# A nanobody on a helical face of a DUF1810 domain protein

The surface this binder covers is mostly helical. Leucines, a methionine, an alanine and a phenylalanine give it a greasy core, and charged side chains of both signs surround that core, with a few more contributed by nearby loops. A partner therefore has to bury oily side chains in the middle and match charges around them. The target is a DUF1810 domain-containing protein from Rhodobacterales, and the binder is a nanobody, a single antibody domain that reaches its target mainly through three loops, CDR1 to CDR3. Every structure and every effect on binding described here was computed; none was measured at the bench.

Target sequence: MSKLERFLEAQERDYRHAMQEILAGRKQTHWIWYIFPQLRGNGHSENSIYYGIENLEEARDYLHNPVLELRLLAAMDAMMFHRDRPAAEILGSVDAAKLRSCATLFHLARPEEQMFRTVLKAFFRGAPCPLTVKAVDQFS

Starting nanobody sequence: QVQLQESGGGLVQPGGSLRLSCAASGSTDNIISMGWYRQPPGKQREWVATITSEGLLLYADSVKGRFAISRDNAKNTVYLQMNDLKPEDTAVYYCNALQLGGRSWGQGTQVTVSS

Predicted complex (target, then binder):
Amino acid sequence: MSKLERFLEAQERDYRHAMQEILAGRKQTHWIWYIFPQLRGNGHSENSIYYGIENLEEARDYLHNPVLELRLLAAMDAMMFHRDRPAAEILGSVDAAKLRSCATLFHLARPEEQMFRTVLKAFFRGAPCPLTVKAVDQFS
Amino acid sequence: QVQLQESGGGLVQPGGSLRLSCAASGSTDNIISMGWYRQPPGKQREWVATITSEGLLLYADSVKGRFAISRDNAKNTVYLQMNDLKPEDTAVYYCNALQLGGRSWGQGTQVTVSS
Repeated sequence: MSKLERFLEAQERDYRHAMQEILAGRKQTHWIWYIFPQLRGNGHSENSIYYGIENLEEARDYLHNPVLELRLLAAMDAMMFHRDRPAAEILGSVDAAKLRSCATLFHLARPEEQMFRTVLKAFFRGAPCPLTVKAVDQFS
Repeated sequence: QVQLQESGGGLVQPGGSLRLSCAASGSTDNIISMGWYRQPPGKQREWVATITSEGLLLYADSVKGRFAISRDNAKNTVYLQMNDLKPEDTAVYYCNALQLGGRSWGQGTQVTVSS
């Protein structure tokens, strides 16, 4: 199984429902790990390990997959509709932190893509996830 | 950047139907999604329906089963078929499109549902 296939399989089941909840402004079910993936090591649950992005190269590969790229950008944009509310009001505080980590990782993977920085500015005062920046800087 | 032009709004009685159109022109490549939002009188703008470039169709709970979003890729036009209209569907309906580079909005079309 390719590394990225785990995301496509999970999204085949849950992407519609995840987008529905984001657009409605209230997360009610569990999908954060494969809709807004974060760098491996930021969480310790089975899902955080399995769906963790291994490194910056995998984040770049994620964005080179046309289905995963469009789904991530659409999900980030759906969050932006709610930019006048705290992300924690929509996702809960734990999952808002995962959004920040995700936006940080993919901003580092593709700096020319404005959506990720825009999400950081709207919900997190432009402040990236420190753990993600530190981990990526160690690999240079 | 796209330019978005809505049409099809109007007055209709409860239980009636309308079909809204949103024609996209200009730089229409790389559209990620298109959708409909509405602003009822005195309320915040709220999400109604979205169609993604993959063809995924998403609906707010308040319109599910009554509204249908569709797309004609040859015309770069998105439609909202609205059936079984209720007074609470009265709003200005806005089309939008997400592209690389940002989201664009139309100017809106009024839908009024009254006896």

Residues are numbered sequentially along each chain, not by an antibody scheme.

In the starting model, Ile32 of CDR1 sat in the greasy core, against target Leu70, Leu73 and Ala74. The CDR2 loop ran along target Tyr15, Arg16, Met19 and Leu23: Leu56 covered Tyr15 and Arg16, Leu58 covered Arg16, Met19 and Leu23, and the backbones of Leu57 and Tyr59 hydrogen-bonded to Arg16 and Gln20. Binder Glu54 formed a salt bridge with target Arg71. In CDR3, Leu98 lay against target Asp77 and Arg103 paired with the same aspartate. Two framework residues completed the footprint, Tyr37 on target Phe81 and Trp47 on target Gln20 and Leu23.

Each candidate below was built on the incumbent, the best design up to that point.

## L56F with Y59N

The first candidate carried two CDR2 replacements, L56F and Y59N. Probably, the pair left the binder holding the target less tightly, so the starting design remained the incumbent. Leu56 had covered target Tyr15 and Arg16, while Tyr59 had offered a backbone hydrogen bond to Gln20. The model gave no trustworthy placement for either new residue, so the contacts cannot say which replacement did the harm.

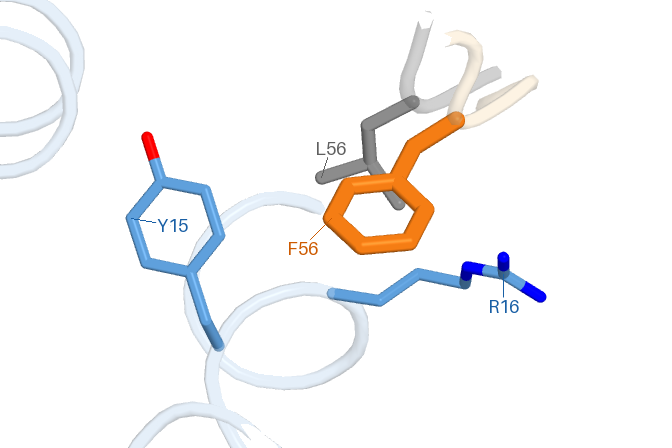
Close-up of L56F, with target residues Tyr15 and Arg16; the old side chain is gray, the new one orange and the target blue. Only one of the repeated predictions is pictured each time, with dashes for its possible hydrogen bonds; some don't hold up in repeat predictions, and the text doesn't count them.

## I32F

This candidate replaced the CDR1 isoleucine with phenylalanine. I32F versus the incumbent, predicted binding: a large advantage to the incumbent, which stayed in place. Ile32 had nestled against target Leu70, Leu73 and Ala74. Phenylalanine is also hydrophobic, but it is bulkier and flat, and it may not have fitted the space isoleucine filled. That is an inference from size alone, because the new side chain could not be placed reliably.

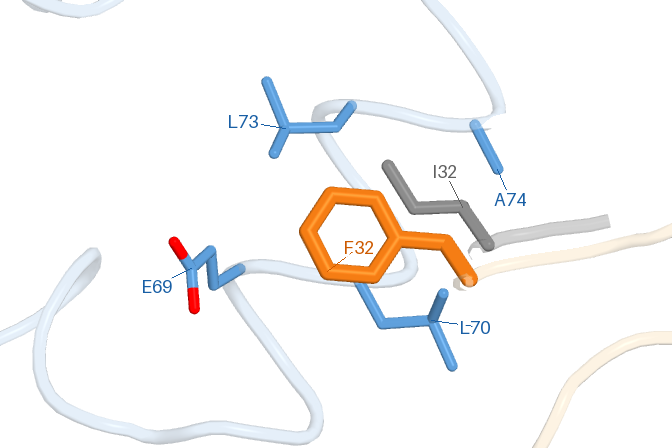
Close-up of I32F, with target residues Glu69, Leu70, Leu73 and Ala74.

## L56D

Here aspartate took the place of Leu56 in CDR2, with no other change. Model output for L56D: impaired binding to the target, and the incumbent was kept. The leucine had rested on target Tyr15 and Arg16. An acidic residue near an arginine might sound attractive, but aspartate is short and polar and gives up leucine's greasy surface, which may be why it lost. Its position was too uncertain to show whether it ever met Arg16.

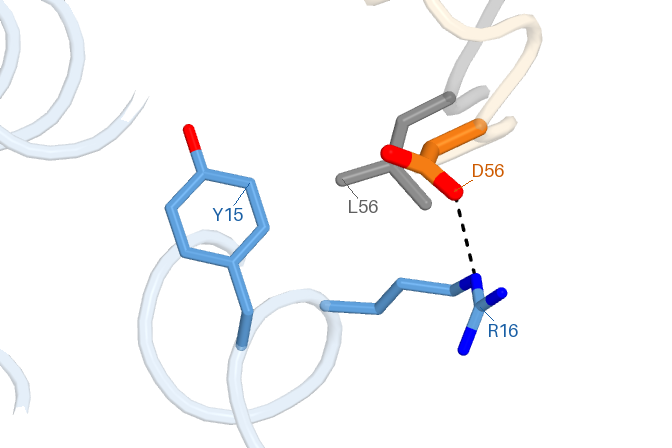
Close-up of L56D, with target residues Tyr15 and Arg16.

## L57Y

The next replacement exchanged Leu57, the neighboring CDR2 residue, for tyrosine. The variant's engagement with the target likely remained about steady, and the incumbent was retained. The contact at this position was a hydrogen bond from the binder's backbone to target Arg16, and it was present before and after. Since the main chain makes that bond, a new side chain could plausibly change little.

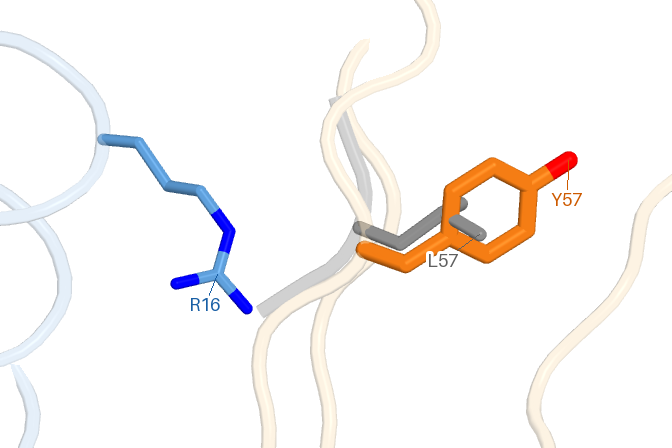
Close-up of L57Y, with target residue Arg16.

## L100R

In CDR3, arginine replaced Leu100. Probably, L100R left the binder holding the target far more tightly, and it became the new incumbent. The leucine had done little, only grazing target Leu73 and Glu113. The arginine formed a salt bridge with target Glu69, and this pairing of opposite charges is the likeliest source of the gain. It came with a possible cost, since the new positive charge also sat near target Arg110, which is positive too.

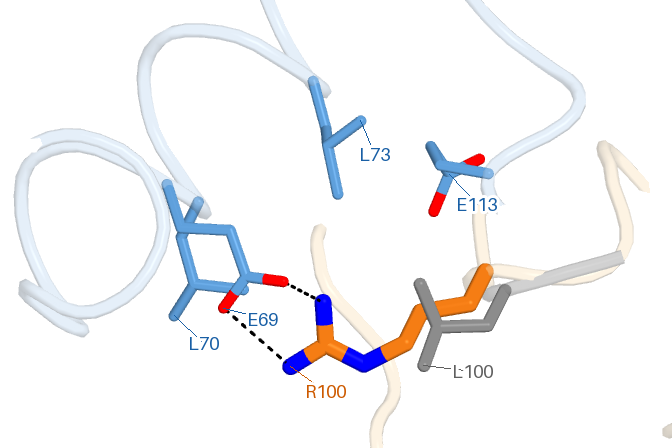
Close-up of L100R, with target residues Glu69, Leu70, Leu73 and Glu113.

## I32L

With Arg100 in place, this candidate changed Ile32 to leucine. I32L versus the incumbent, predicted binding: a large advantage to the incumbent, which was kept. Leu32 still touched target Leu70 and Leu73 but no longer reached Ala74, although binder Leu98 picked up a contact there. Leucine has the same atoms as isoleucine in a different branching pattern, so side-chain shape, rather than greasiness, may be what mattered.

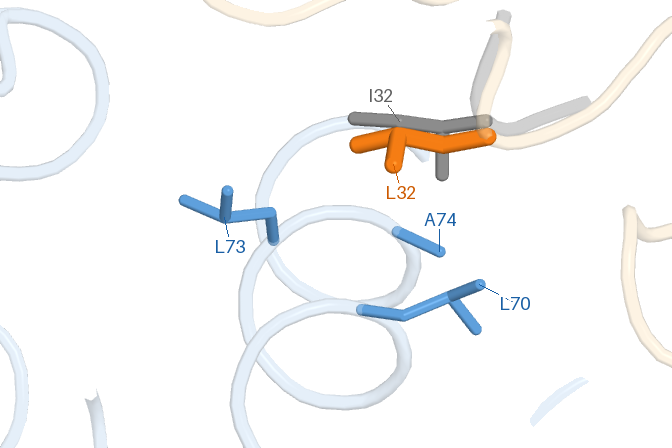
Close-up of I32L, with target residues Leu70, Leu73 and Ala74.

## L58I

The same kind of exchange in reverse, leucine to isoleucine, was made at position 58 in CDR2. Model output for L58I: improved binding to the target, and the replacement was carried forward alongside L100R. Leu58 had been lying on target Arg16 and Met19; Ile58 kept both and added Gln20. Binder Asp61 also gained a hydrogen bond to Gln20, while the backbone bond from Leu57 to Arg16 disappeared. The better side-chain fit may have outweighed that loss.

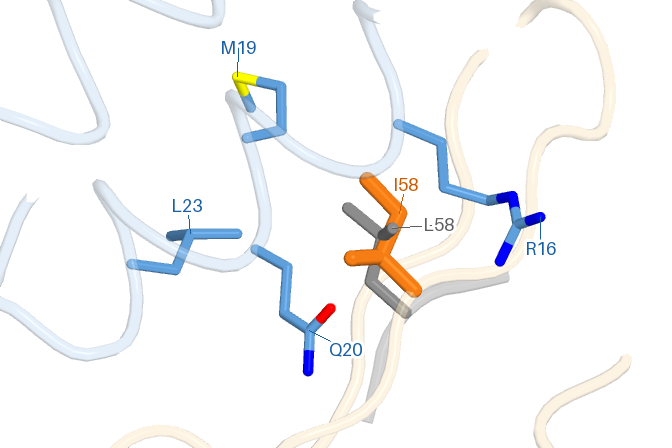
Close-up of L58I, with target residues Arg16, Met19, Gln20 and Leu23.

## I32T

This candidate put threonine at position 32. Its engagement with the target likely faded by a large margin, and the incumbent stood. Of the three target residues Ile32 had touched, Thr32 kept only Leu70. Binder Glu54 newly reached Leu70 and Trp105 newly reached Phe81, evidently without making up the difference. Threonine is smaller and more polar than isoleucine, so it probably filled the greasy core less well.

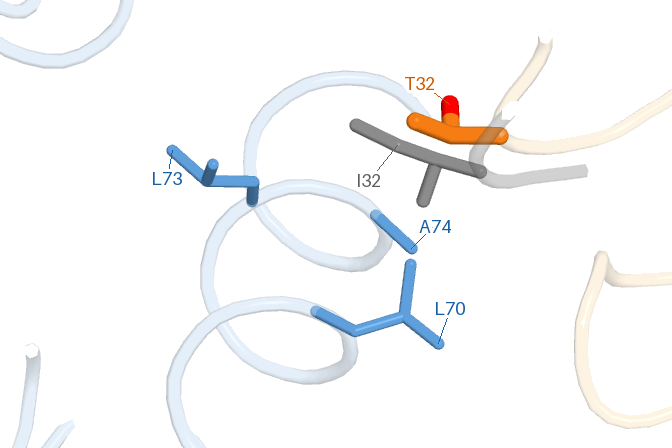
Close-up of I32T, with target residues Leu70, Leu73 and Ala74.

## Q99A

Alanine replaced Gln99 in CDR3. Probably, Q99A left the binder holding the target about as tightly as before, and the incumbent was kept. Neither the glutamine nor the alanine had a lasting contact with the target, which fits the small effect. Elsewhere, Ile32 lost its touch on target Ala74, with no clear penalty.

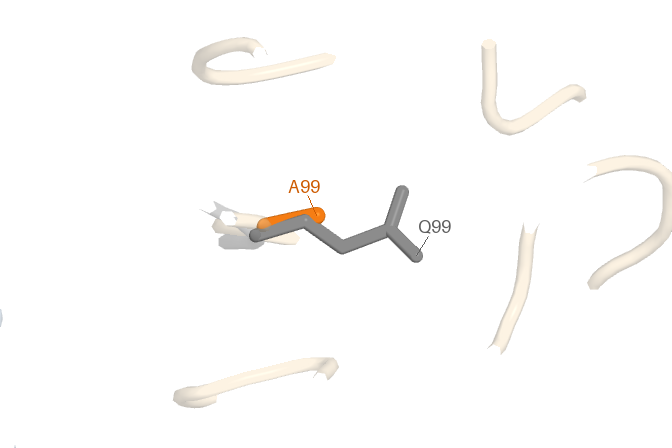
Close-up of Q99A, where no target residue is close enough to be drawn.

## I32L, now alongside Ile58

Leucine at position 32 was modelled again, this time in the incumbent carrying both L100R and L58I. I32L versus the incumbent, predicted binding: a plain advantage to the incumbent, which stayed. As before, Leu32 held on to target Leu70 and Leu73 and gave up Ala74. Because Q99A lost that same alanine contact at no clear cost, the missing contact is a weak explanation by itself. A poorer overall fit of leucine's shape remains plausible.

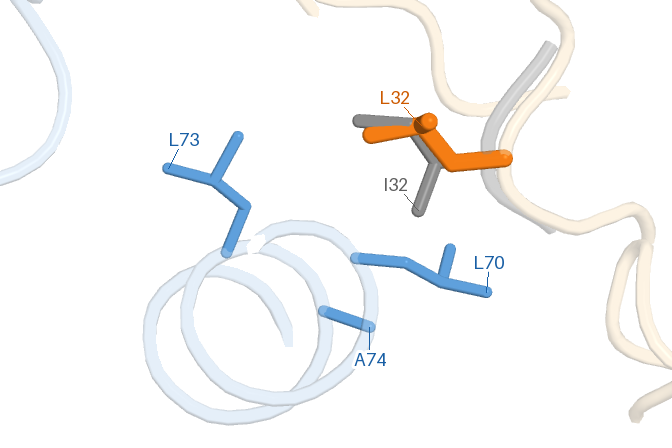
Close-up of I32L in the later incumbent, with target residues Leu70, Leu73 and Ala74.

## S53N with R103I

Two replacements came together here: S53N in CDR2 and R103I in CDR3. Model output for the pair: improved binding to the target, and both were carried forward. The contacts do not explain this. Asn53, like Ser53, merely brushed target Leu70. Arg103 had held a salt bridge with target Asp77, whereas Ile103 made only slight contact with it, and Ile32 also lost its contact with Ala74. Nothing here separates the contributions of the two replacements.

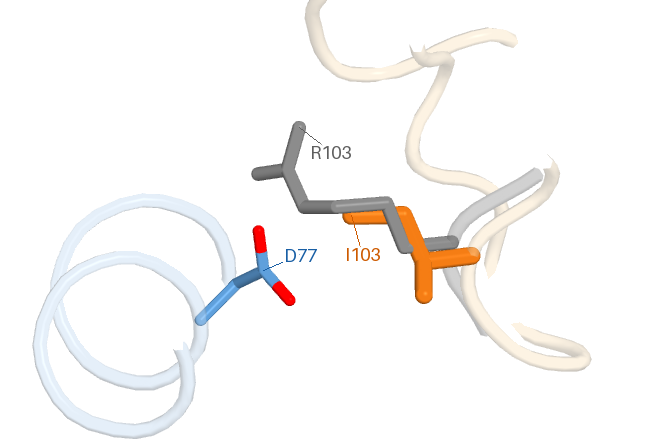
Close-up of R103I, with target residue Asp77.

## T50F

Phenylalanine replaced Thr50, at the start of CDR2. The variant's engagement with the target likely faded, and the incumbent was unchanged. On contacts alone it looked promising: Thr50 had only skimmed target Leu23, while Phe50 lay against both Met19 and Leu23, and Asn53 settled onto Leu70. One possible reason for the loss is that so large a ring crowded an interface that was already well filled.

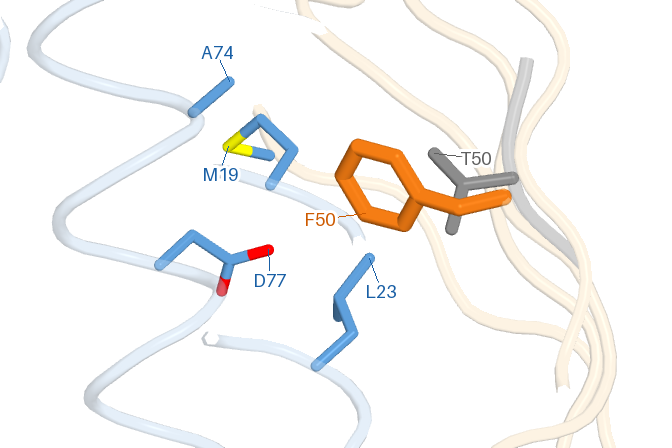
Close-up of T50F, with target residues Met19, Leu23, Ala74 and Asp77.

## I103L

This candidate changed the recently introduced Ile103 to leucine. Probably, I103L left the binder holding the target about as tightly, and isoleucine was kept. Leu103 rested more fully on target Asp77 than Ile103 had. A greasy side chain gains little from an acidic one, which may be why the extra contact brought no clear benefit.

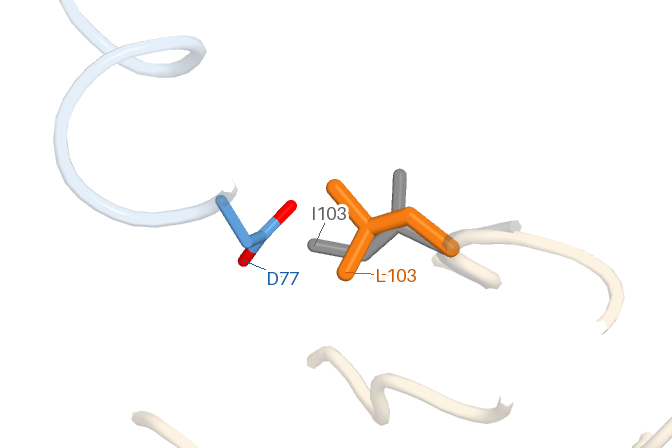
Close-up of I103L, with target residue Asp77.

## I32D

Aspartate took the CDR1 position next. I32D versus the incumbent, predicted binding: a large advantage to the incumbent, which was retained. Ile32 had been lying on target Leu70 and Leu73. A negative charge is poorly suited to a patch of leucines, and that probably accounts for the drop, though the model found no dependable position for the new residue.

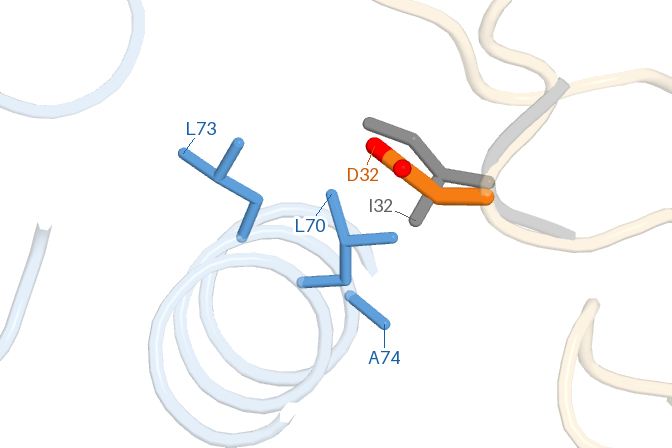
Close-up of I32D, the variant laid onto the earlier design's pose, with target residues Leu70, Leu73 and Ala74.

## Y59H with L98V

This pair joined a CDR2 replacement, Y59H, to a CDR3 one, L98V. Model output for the two together: impaired binding to the target, so neither was adopted. His59 brushed target Gln20 just as Tyr59 had, and Val98 still lay on Asp77. Arg100 even added a salt bridge with Glu113, Asn53 reached Leu70, and Ile32 exchanged Leu70 for Ala74. The contacts therefore do not account for the loss. Valine's smaller size might have left a gap, but the pair does not isolate it.

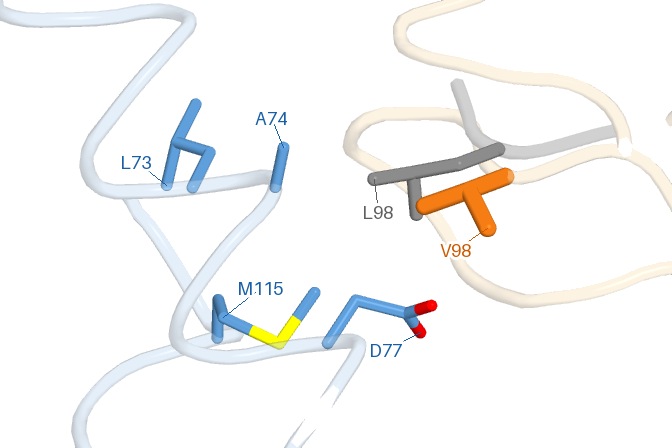
Close-up of L98V, with target residues Leu73, Ala74, Asp77 and Met115.

## L57F with I103T

Phenylalanine at position 57 was combined with threonine at 103. The variant's engagement with the target likely remained about steady, and the incumbent was kept. The backbone of Phe57 hydrogen-bonded to target Arg16, which Leu57 had only grazed, and Thr103 hydrogen-bonded to Asp77. Leu98 also reached Ala74. These added contacts brought no clear advantage, and the contacts do not show why.

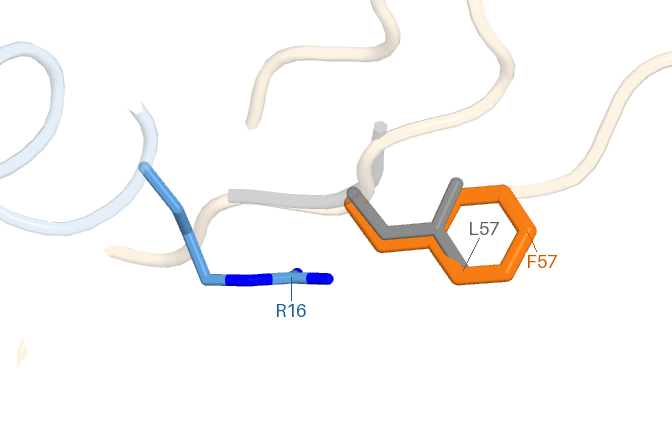
Close-up of L57F, with target residue Arg16.

## I58L

This replacement returned position 58 to the leucine of the starting design. Probably, I58L left the binder holding the target less tightly, and isoleucine stayed. Leu58 kept target Arg16 and Met19 but lost Gln20, while the backbone of Tyr59 regained a hydrogen bond to Gln20. This mirrors the earlier exchange, and again the shape of isoleucine seems to suit the site better.

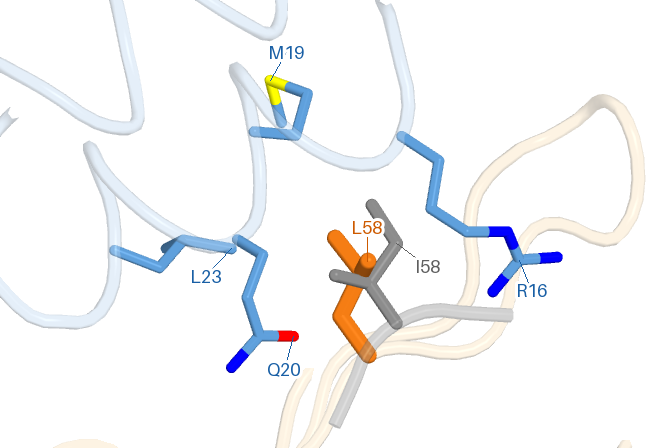
Close-up of I58L, with target residues Arg16, Met19, Gln20 and Leu23.

## L57G with I103H

The last candidate paired glycine at position 57 with histidine at 103. L57G with I103H versus the incumbent, predicted binding: a large advantage to the incumbent. Yet His103 both hydrogen-bonded to and lay against target Asp77, Gly57 made a backbone hydrogen bond to Arg16, and Asn53 reached Leu70. The one listed loss was Leu56's contact with Tyr15. Glycine may have made CDR2 too flexible, but the two replacements were never separated.

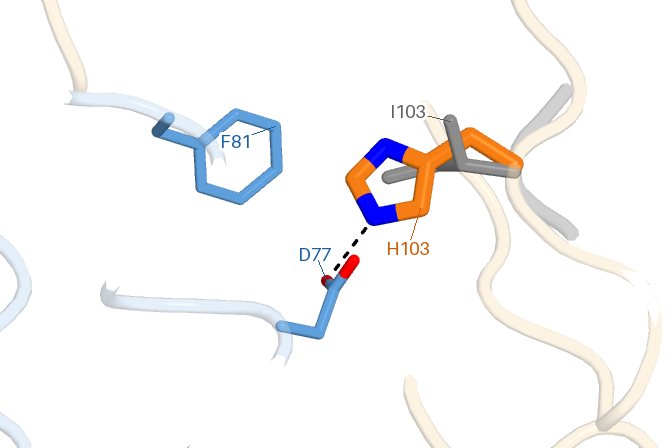
Close-up of I103H, with target residues Asp77 and Phe81.

## The final design

The best design overall was the one completed by S53N and R103I, which also carries L100R and L58I. It was predicted to bind far more strongly than the starting nanobody, and its modelled interface was a confident one.

Final nanobody sequence: QVQLQESGGGLVQPGGSLRLSCAASGSTDNIISMGWYRQPPGKQREWVATITNEGLLIYADSVKGRFAISRDNAKNTVYLQMNDLKPEDTAVYYCNALQRGGISWGQGTQVTVSS

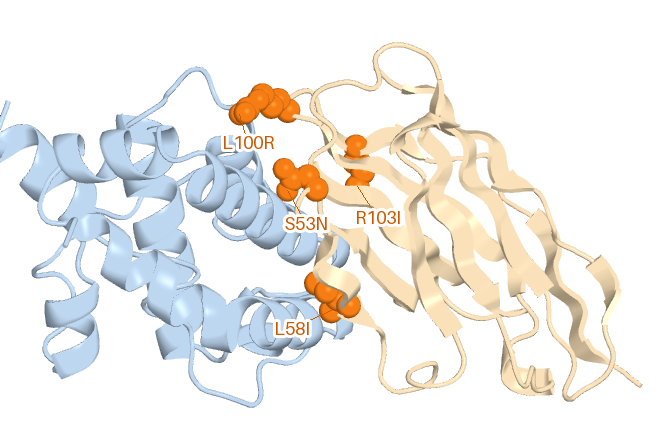
The whole final complex, target pale blue and binder pale orange, with the side chains that differ from the start shown as orange spheres.

## What this target wants from a binder

The predictions favor isoleucine at position 32, over target Leu70 and Leu73. Phenylalanine, leucine, threonine and aspartate all did worse there, so the site seems to want a greasy side chain of a particular shape, and greasiness alone is not enough. Position 58 also favors isoleucine over leucine, in both directions of the exchange, where it covers target Arg16, Met19 and Gln20.

At position 100, the predictions favor a positive charge that can pair with target Glu69. This was the clearest single gain, despite the nearby Arg110. Position 56 appears to prefer leucine against Tyr15 and Arg16: aspartate alone was worse, and phenylalanine was worse in company with Y59N. Position 50 is better left as threonine than filled with a large ring.

Other positions are more forgiving or less certain. Tyrosine at 57 and alanine at 99 changed little. Position 103 accepted leucine in place of isoleucine, and threonine when paired with L57F, so a polar link to target Asp77 does not appear essential. Whether S53N or R103I brought the gain they shared is unknown, as is the source of the losses with L98V and L57G, each of which had a partner. Tyr37, Trp47 and Glu54 kept their places in the final interface but were never varied, so their importance is untested.

The broader lesson is to match the charges at the rim, fit the greasy core closely, and be wary of counting contacts. Several candidates gained contacts and were still predicted to bind no better, or worse.